User: The target is the Fe-S cluster assembly protein HesB from Paenibacillaceae.

Target sequence: MDFKMISKNAQYAAEDVLKSHIETAYRAAVGDDACEVSIASAIFDKDGVSFKAIALIFDQGGTIDFTGLIDFDLNVMLLLPEG

Starting binder: SVLEALIEQLEEAIEIVDNADDDEDEEEIVERIRERLEKFIEENPEYAEILEQIVSSLVIQMKSAVKSGGKNIREKLKAVLKQYIKSAKEALAQ

Predicted structure:
């Protein structure tokens, strides 16, 4: 039974879509468009998606780890570090 | 099998998109599809965790297509559904 393969491929496709939504929310929250966001991990369940993500900062270099939640209305709630 | 039943549900979801009134809100179309698929999960409790992962991923992609706006939103919805059907049929045929 290849449900695990279907689920893995489905989650990768959804993460690719979610990257844009998370990236837009991150850029708006920090006021900096010179960054790129990637998803490190995500948990999909009936209530939405909880995620861990990494922002690559172009101007300074380096990365910022953060987490958040996305509901099925695609409302992104970020948990950003203070520093 | 549960996989064959999932394929049937996804094909019925395409029909929901095709049969929707031209003036019906695409968010409502996606919600009807989500409700149908969640009911299917409830009917198959032995597979609930894995099916929820699949259905939640599908719904995220459909909701994103609706929020992207523009023309041909319903074509985008069907394209997502068809990709899932293709993946499920490939798994079934192995």
């Amino acid at each position: 039974m290849d449900f695990k393969m279907i689920s893995k491929n489905a989650q990768y496709a959804a993460e690719d879509v979610l990257k844009s939504h998370i990236e837009t929310a991150y850029r708006a929250a920090v006021g900096d468009d010179a960054c790129e966001v990637s998803i490190a991990s995500a948990i999909f369940d009936k209530d939405g998606v909880s995620f861990k993500a990494i922002a690559l900062i172009f101007d300074q270099g380096g990365t910022i780890d953060f987490t958040g939640l996305i509901d099925f209305d695609l409302n992104v709630m970020l948990l950003l570090p203070e520093g | 099998s549960v996989l064959e039943a999932l394929i049937e549900q996804l094909e019925e979801a395409i029909e929901i998109v095709d049969n929707a009134d031209d003036d019906e809100d695409e968010e409502e179309i996606v919600e009807r599809i989500r409700e149908r698929l969640e009911k299917f999960i409830e009917e198959n409790p032995e597979y609930a965790e894995i099916l929820e992962q699949i259905v939640s991923s599908l719904v995220i992609q459909m909701k994103s297509a609706v929020k992207s706006g523009g023309k041909n939103i319903r074509e985008k919805l069907k394209a997502v559904l068809k990709q899932y059907i293709k993946s499920a049929k490939e798994a079934l045929a192995q």

Expert: All structures and outcomes here come from computer predictions and may not reflect real binding.

User: Does K67->L make the binder bind better?

Expert: No, predicted binding stays about the same, so the starting design remains the baseline. In the binder's third helix, K67 touches target D73 and L74 and hydrogen-bonds to the D73 backbone. Leucine keeps only the L74 contact, suggesting that bond is dispensable.

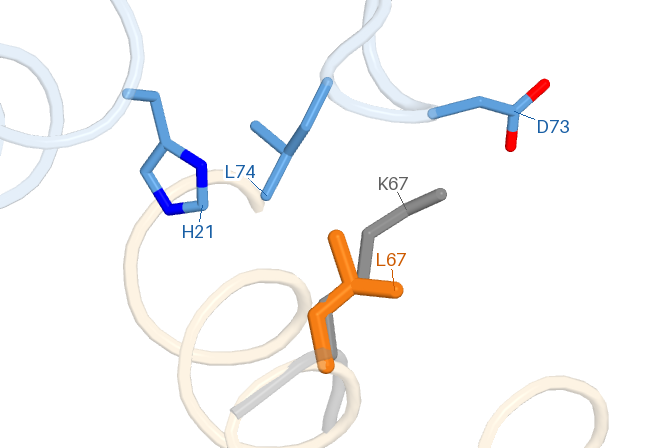
K67->L by target H21, D73 and L74, with the old side chain gray, the new one orange and target residues blue. Throughout, dashed lines are the polar contacts of just the one model drawn; the text counts only contacts that most of the models share.

User: Does V59->L give the target a stronger partner than the baseline?

Expert: No, a weaker one is predicted, and the swap is dropped. Both side chains meet target F72 from helix 3, but binder I54 loses target F3. The longer leucine may nudge the helix out of position.

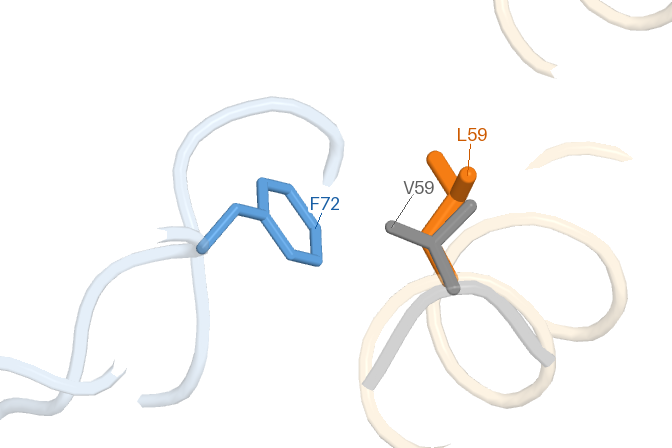
V59->L beside target F72.

User: Tell me plainly whether S57->H helps or harms.

Expert: It harms predicted binding severely and is discarded. S57, in helix 3, rests against target A10. With histidine, the model cannot place the binder reliably, so there are no new contacts to interpret. A rigid ring may fit poorly here.

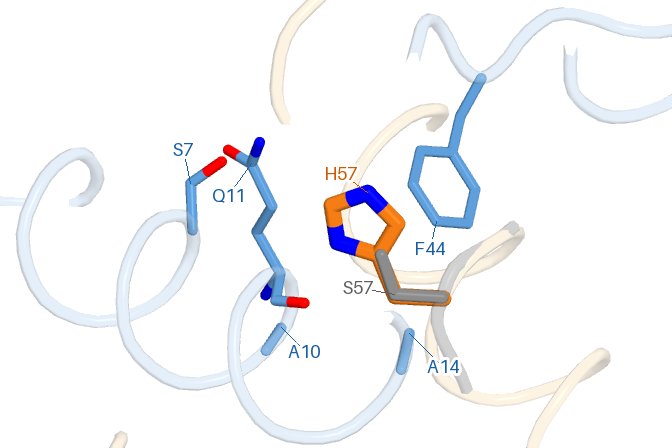
S57->H near target S7, A10, Q11, A14 and F44.

User: Is it correct that the S87->D mutant outperforms the baseline?

Expert: Yes, it is predicted to, and it becomes the baseline. This helix 4 position only grazes target I6 with either side chain. Binder Q53 gains a contact with target Q11, and binder S56 with target F44, so the benefit may be indirect.

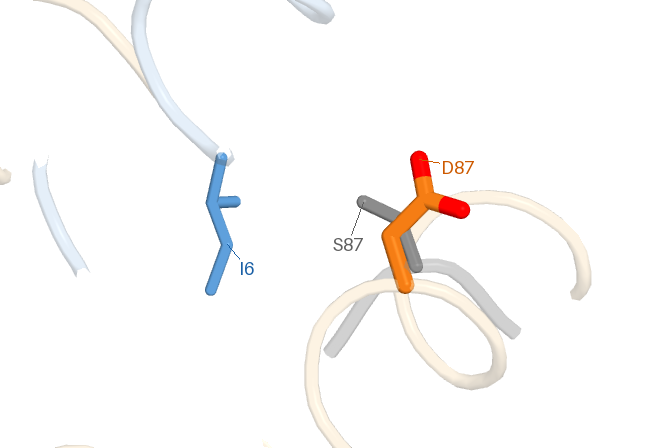
S87->D near target I6.

User: Does S57->K improve binding?

Expert: Yes, predicted binding goes up, and the swap joins S87->D in the baseline. Serine touches target A10 and F44. Lysine keeps both, reaches Q11 and A14, and hydrogen-bonds to Q11 and to the side chain and backbone of S7. Nearby contacts shift too, with binder I60 trading target A14 for F44. Unlike histidine's ring, a flexible chain can probably lie along this surface and deliver its amine to polar partners.

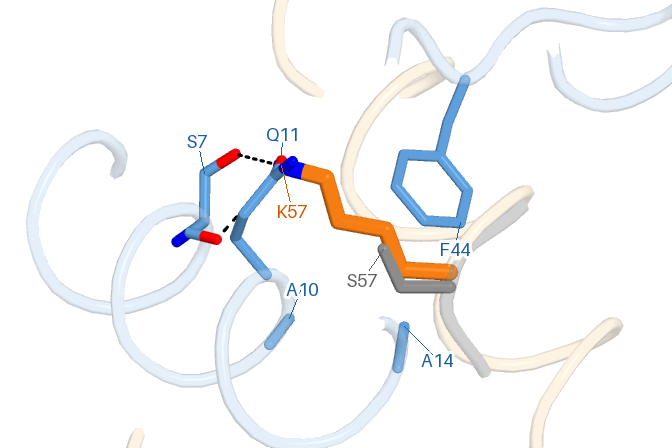
S57->K among target S7, A10, Q11, A14 and F44.

User: Does Q61->L make a stronger partner?

Expert: No, the model expects a weaker one, so Q61 stays. From helix 3, leucine keeps glutamine's contacts with target A13 and A14 and adds V17, but binder K57 loses A14. The branched side chain may disturb that neighbor.

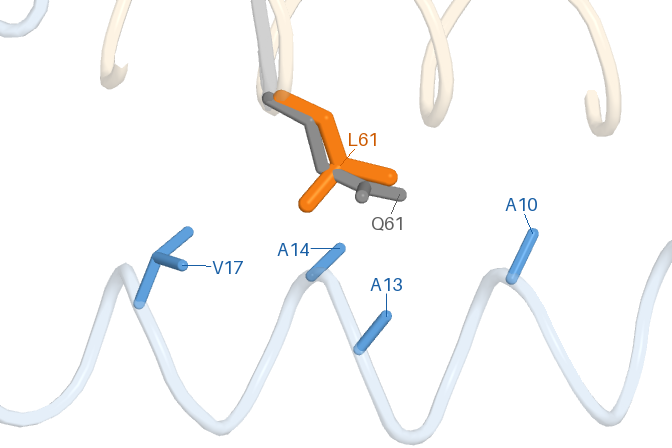
Q61->L by target A10, A13, A14 and V17.

User: Does Q53->Y help or harm?

Expert: It does major harm to predicted binding and is not kept. Q53, in helix 3, hydrogen-bonds to target S7, whereas tyrosine leans on S7 and bonds to Q11 instead. Despite gains elsewhere, binder L6 and L51 lose target F3, and binder E52 loses target K46. The ring seems to shift how the binder sits.

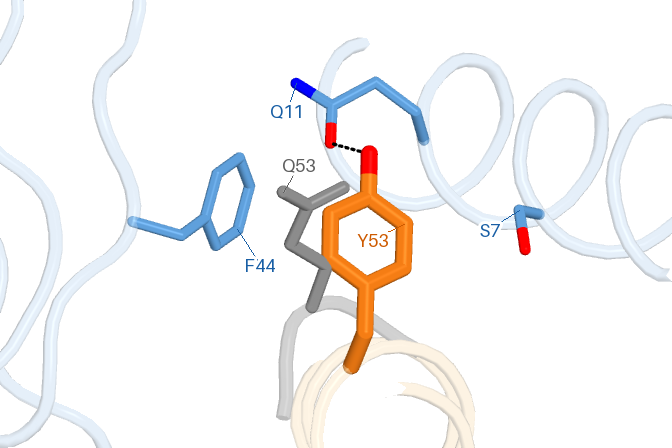
Q53->Y near target S7, Q11 and F44.

User: Would you say E52->Q outperforms the baseline?

Expert: Yes, it comes out ahead in the prediction and is carried forward with S87->D and S57->K. Both residues touch target K46 from helix 3, and binder S56 loses some contact with target D45, so contacts alone don't explain the gain. Removing a negative charge near D45 may ease repulsion.

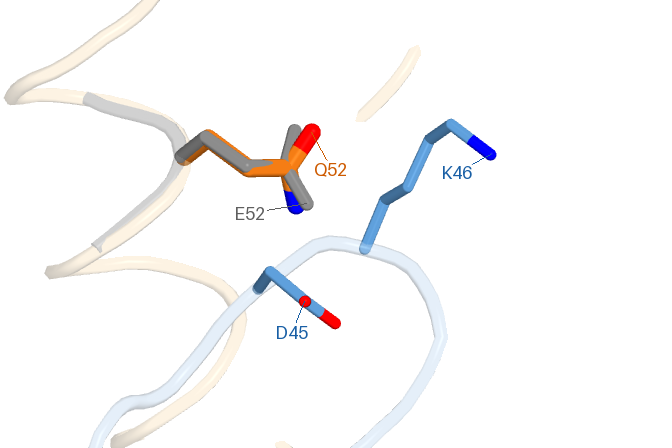
E52->Q beside target D45 and K46.

User: Does the S64->A mutant bind better?

Expert: No, predicted binding barely moves, and S64 stays. This helix 3 serine touches target V17 and hydrogen-bonds to H21. Alanine keeps only V17, so the bond appears to add little.

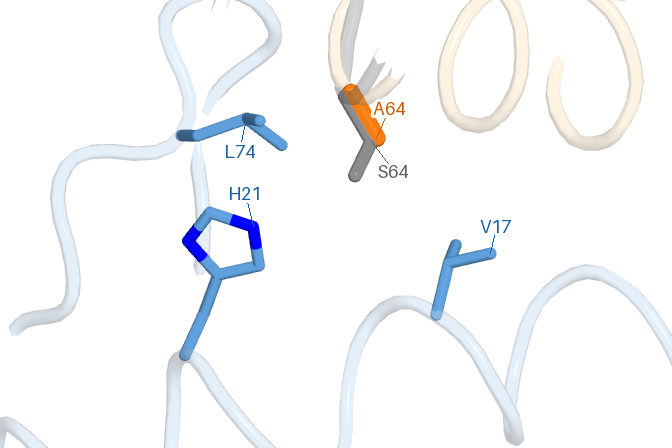
S64->A by target V17, H21 and L74.

User: Is L51->I a stronger partner for the target?

Expert: No, an equivalent one is predicted, leaving the baseline unchanged. Both hydrophobic side chains lie against target F3 from helix 3, and its ring seems to accept either shape.

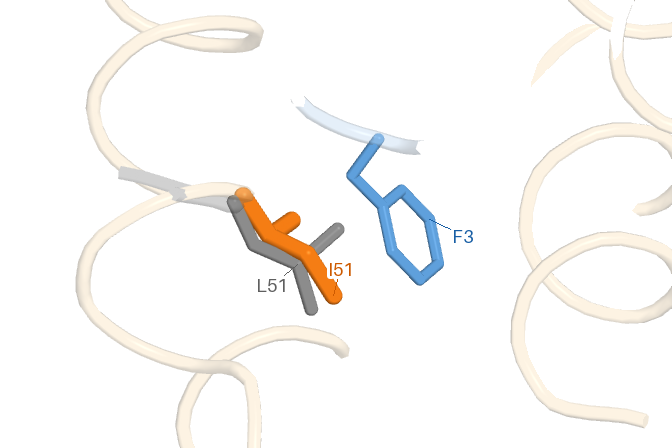
L51->I against target F3.

User: Plainly, does K67->T help or harm?

Expert: Neither, according to the model, so K67 stays. In this baseline it touches only target L74, as does threonine. Together with the leucine mutant, this suggests the charge is unnecessary.

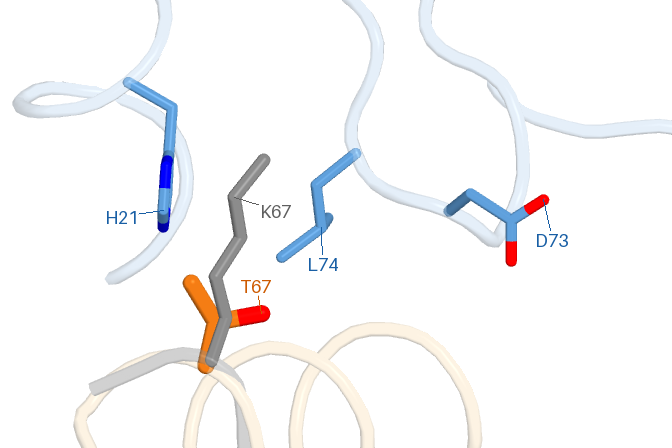
K67->T near target H21, D73 and L74.

User: Is it correct that S64->Q beats the baseline?

Expert: No, it is predicted to underperform and is set aside. Glutamine retains the contact with target V17 and the hydrogen bond to H21. Binder I60 gains target V17 and L74, while binder Q61 loses target A14. Since alanine is tolerated, the extra length may be the problem.

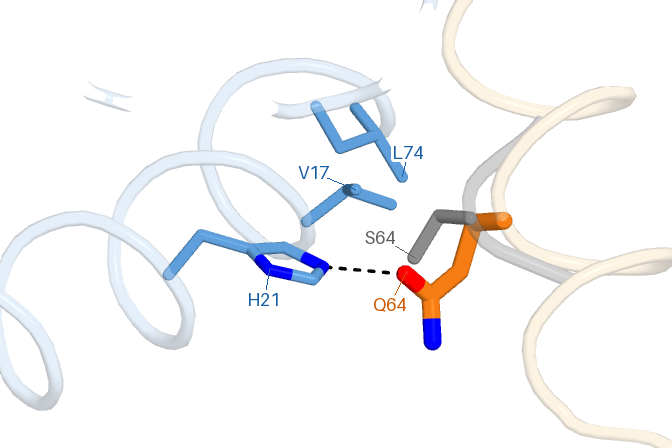
S64->Q by target V17, H21 and L74.

User: Does Y84->V raise binding?

Expert: No, computed binding is about level, and Y84 is retained. Tyrosine reaches target A10 from helix 4, while valine just brushes I6. Binder A91 loses target I6, but binder D87 gains a hydrogen bond to target N9, which may compensate.

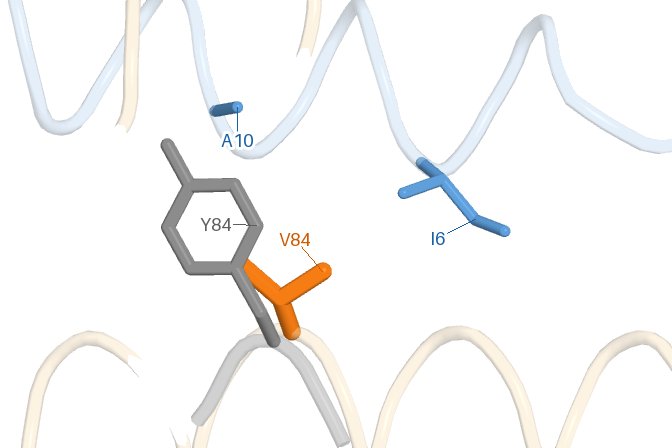
Y84->V near target I6 and A10.

User: Does S64->R give the target a stronger partner?

Expert: No, a far weaker one is predicted, so serine stays. Arginine still touches target V17 but loses the H21 bond. Alanine loses that bond without penalty, so bulk or charge is the likelier cause.

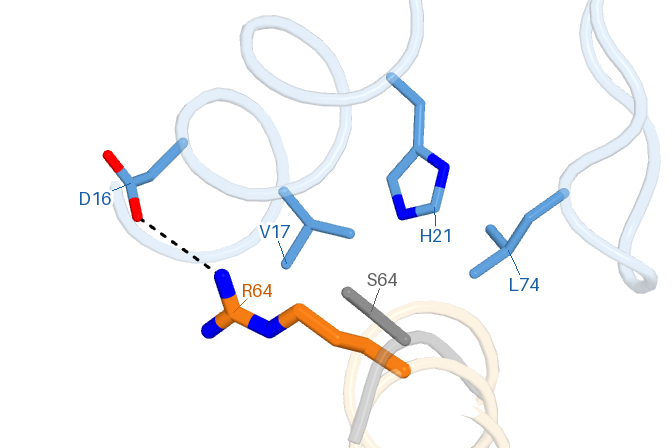
S64->R near target D16, V17, H21 and L74.

User: Does S56->N help or harm?

Expert: It harms predicted binding and is dropped. Like serine, asparagine touches target F72 from helix 3 and hydrogen-bonds to the D45 backbone, and it adds further contact with D45. However, binder Q53 switches its hydrogen bond from target S7 to the F44 backbone, which may be the cost.

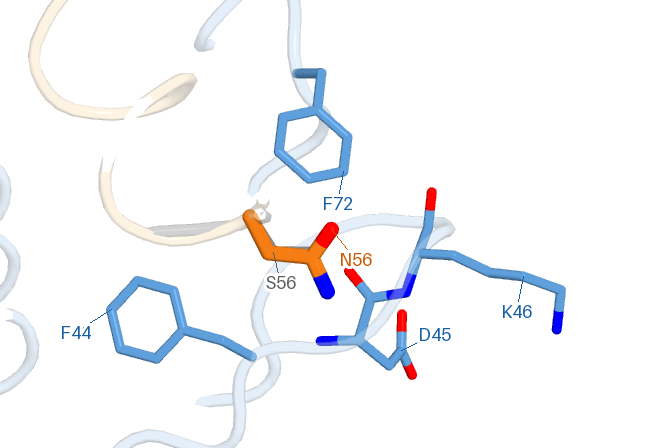
S56->N among target F44, D45, K46 and F72.

User: Is it fair to say S56->Y outperforms the baseline?

Expert: No, predicted performance is on par, and S56 remains. Tyrosine gives up the backbone bond to target D45 but spreads across F44, D45, K46 and F72. Binder Q52 loses target K46, and binder K63 loses target L74. Gains and losses may cancel, and size alone seems not to explain the asparagine result.

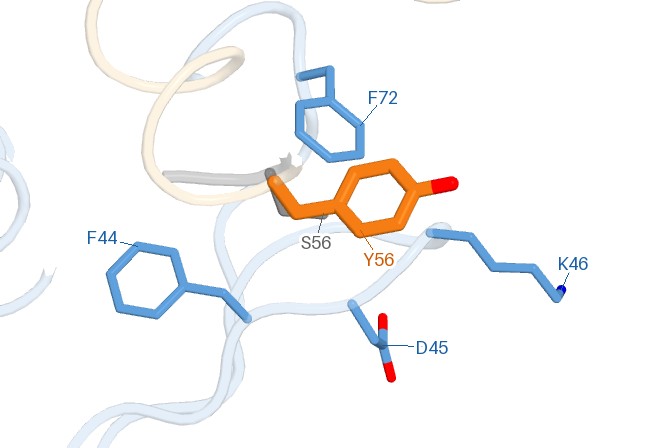
S56->Y among target F44, D45, K46 and F72.

User: Does V2->A make the binder bind better?

Expert: No, binding is expected to stay about the same, so V2 is kept. Both residues touch target F3 from helix 1, and valine's extra bulk apparently adds little.

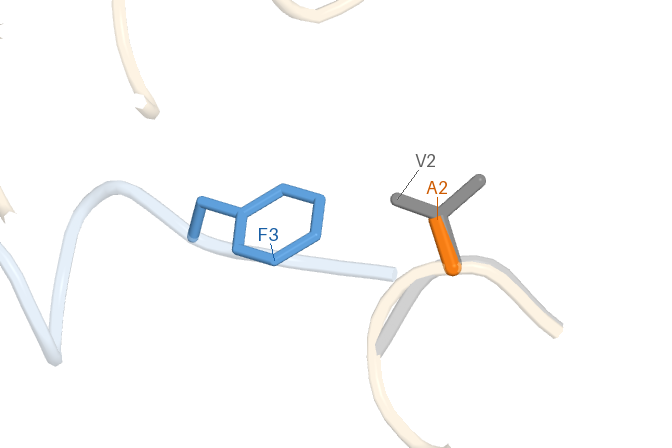
V2->A beside target F3.

User: Which design is best overall?

Expert: The one with E52->Q + S57->K + S87->D. It is predicted to bind far better than the start, with a confidently modelled interface.

Final binder: SVLEALIEQLEEAIEIVDNADDDEDEEEIVERIRERLEKFIEENPEYAEILQQIVSKLVIQMKSAVKSGGKNIREKLKAVLKQYIKDAKEALAQ

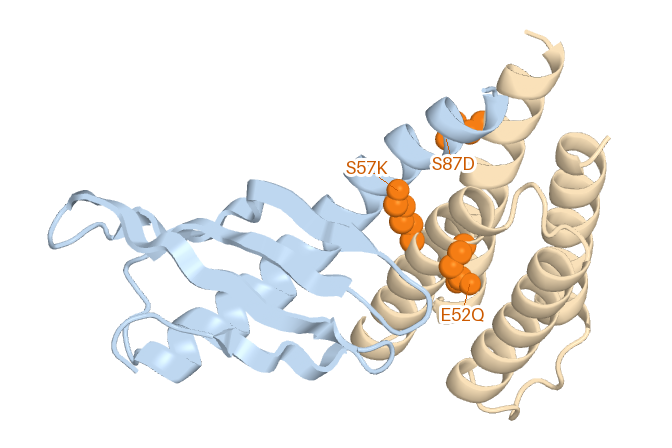
The final complex, with the target pale blue, the binder pale orange and side chains that differ from the start as orange spheres.

User: What does this target want from a binder?

Expert: The predictions favor an interface carried by helix 3, with two hydrophobic patches. Binder V2, L3, L6, Y47, I50, L51 and I54 gather around target F3. Binder V59 and I60 meet target F72, with I60 also reaching L18, F44 and V49, and binder K63 forms a salt bridge with target D73. Most of these positions are not varied, so their importance is inferred from the structure.

On the binder, the predictions favor lysine at 57 and glutamine at 53 for hydrogen bonds around target S7 and Q11, and neutral glutamine at 52 near target D45. They also favor glutamine at 61, a small residue at 64, serine or tyrosine at 56, and aspartate at 87, though its role is unclear. Positions 2, 51, 67 and 84 tolerate the swaps tried.

They argue most strongly against histidine at 57, tyrosine at 53 and arginine at 64, and also against leucine at 59 or 61, asparagine at 56 and glutamine at 64. Added contacts do not guarantee better predicted binding, particularly when neighboring residues lose theirs.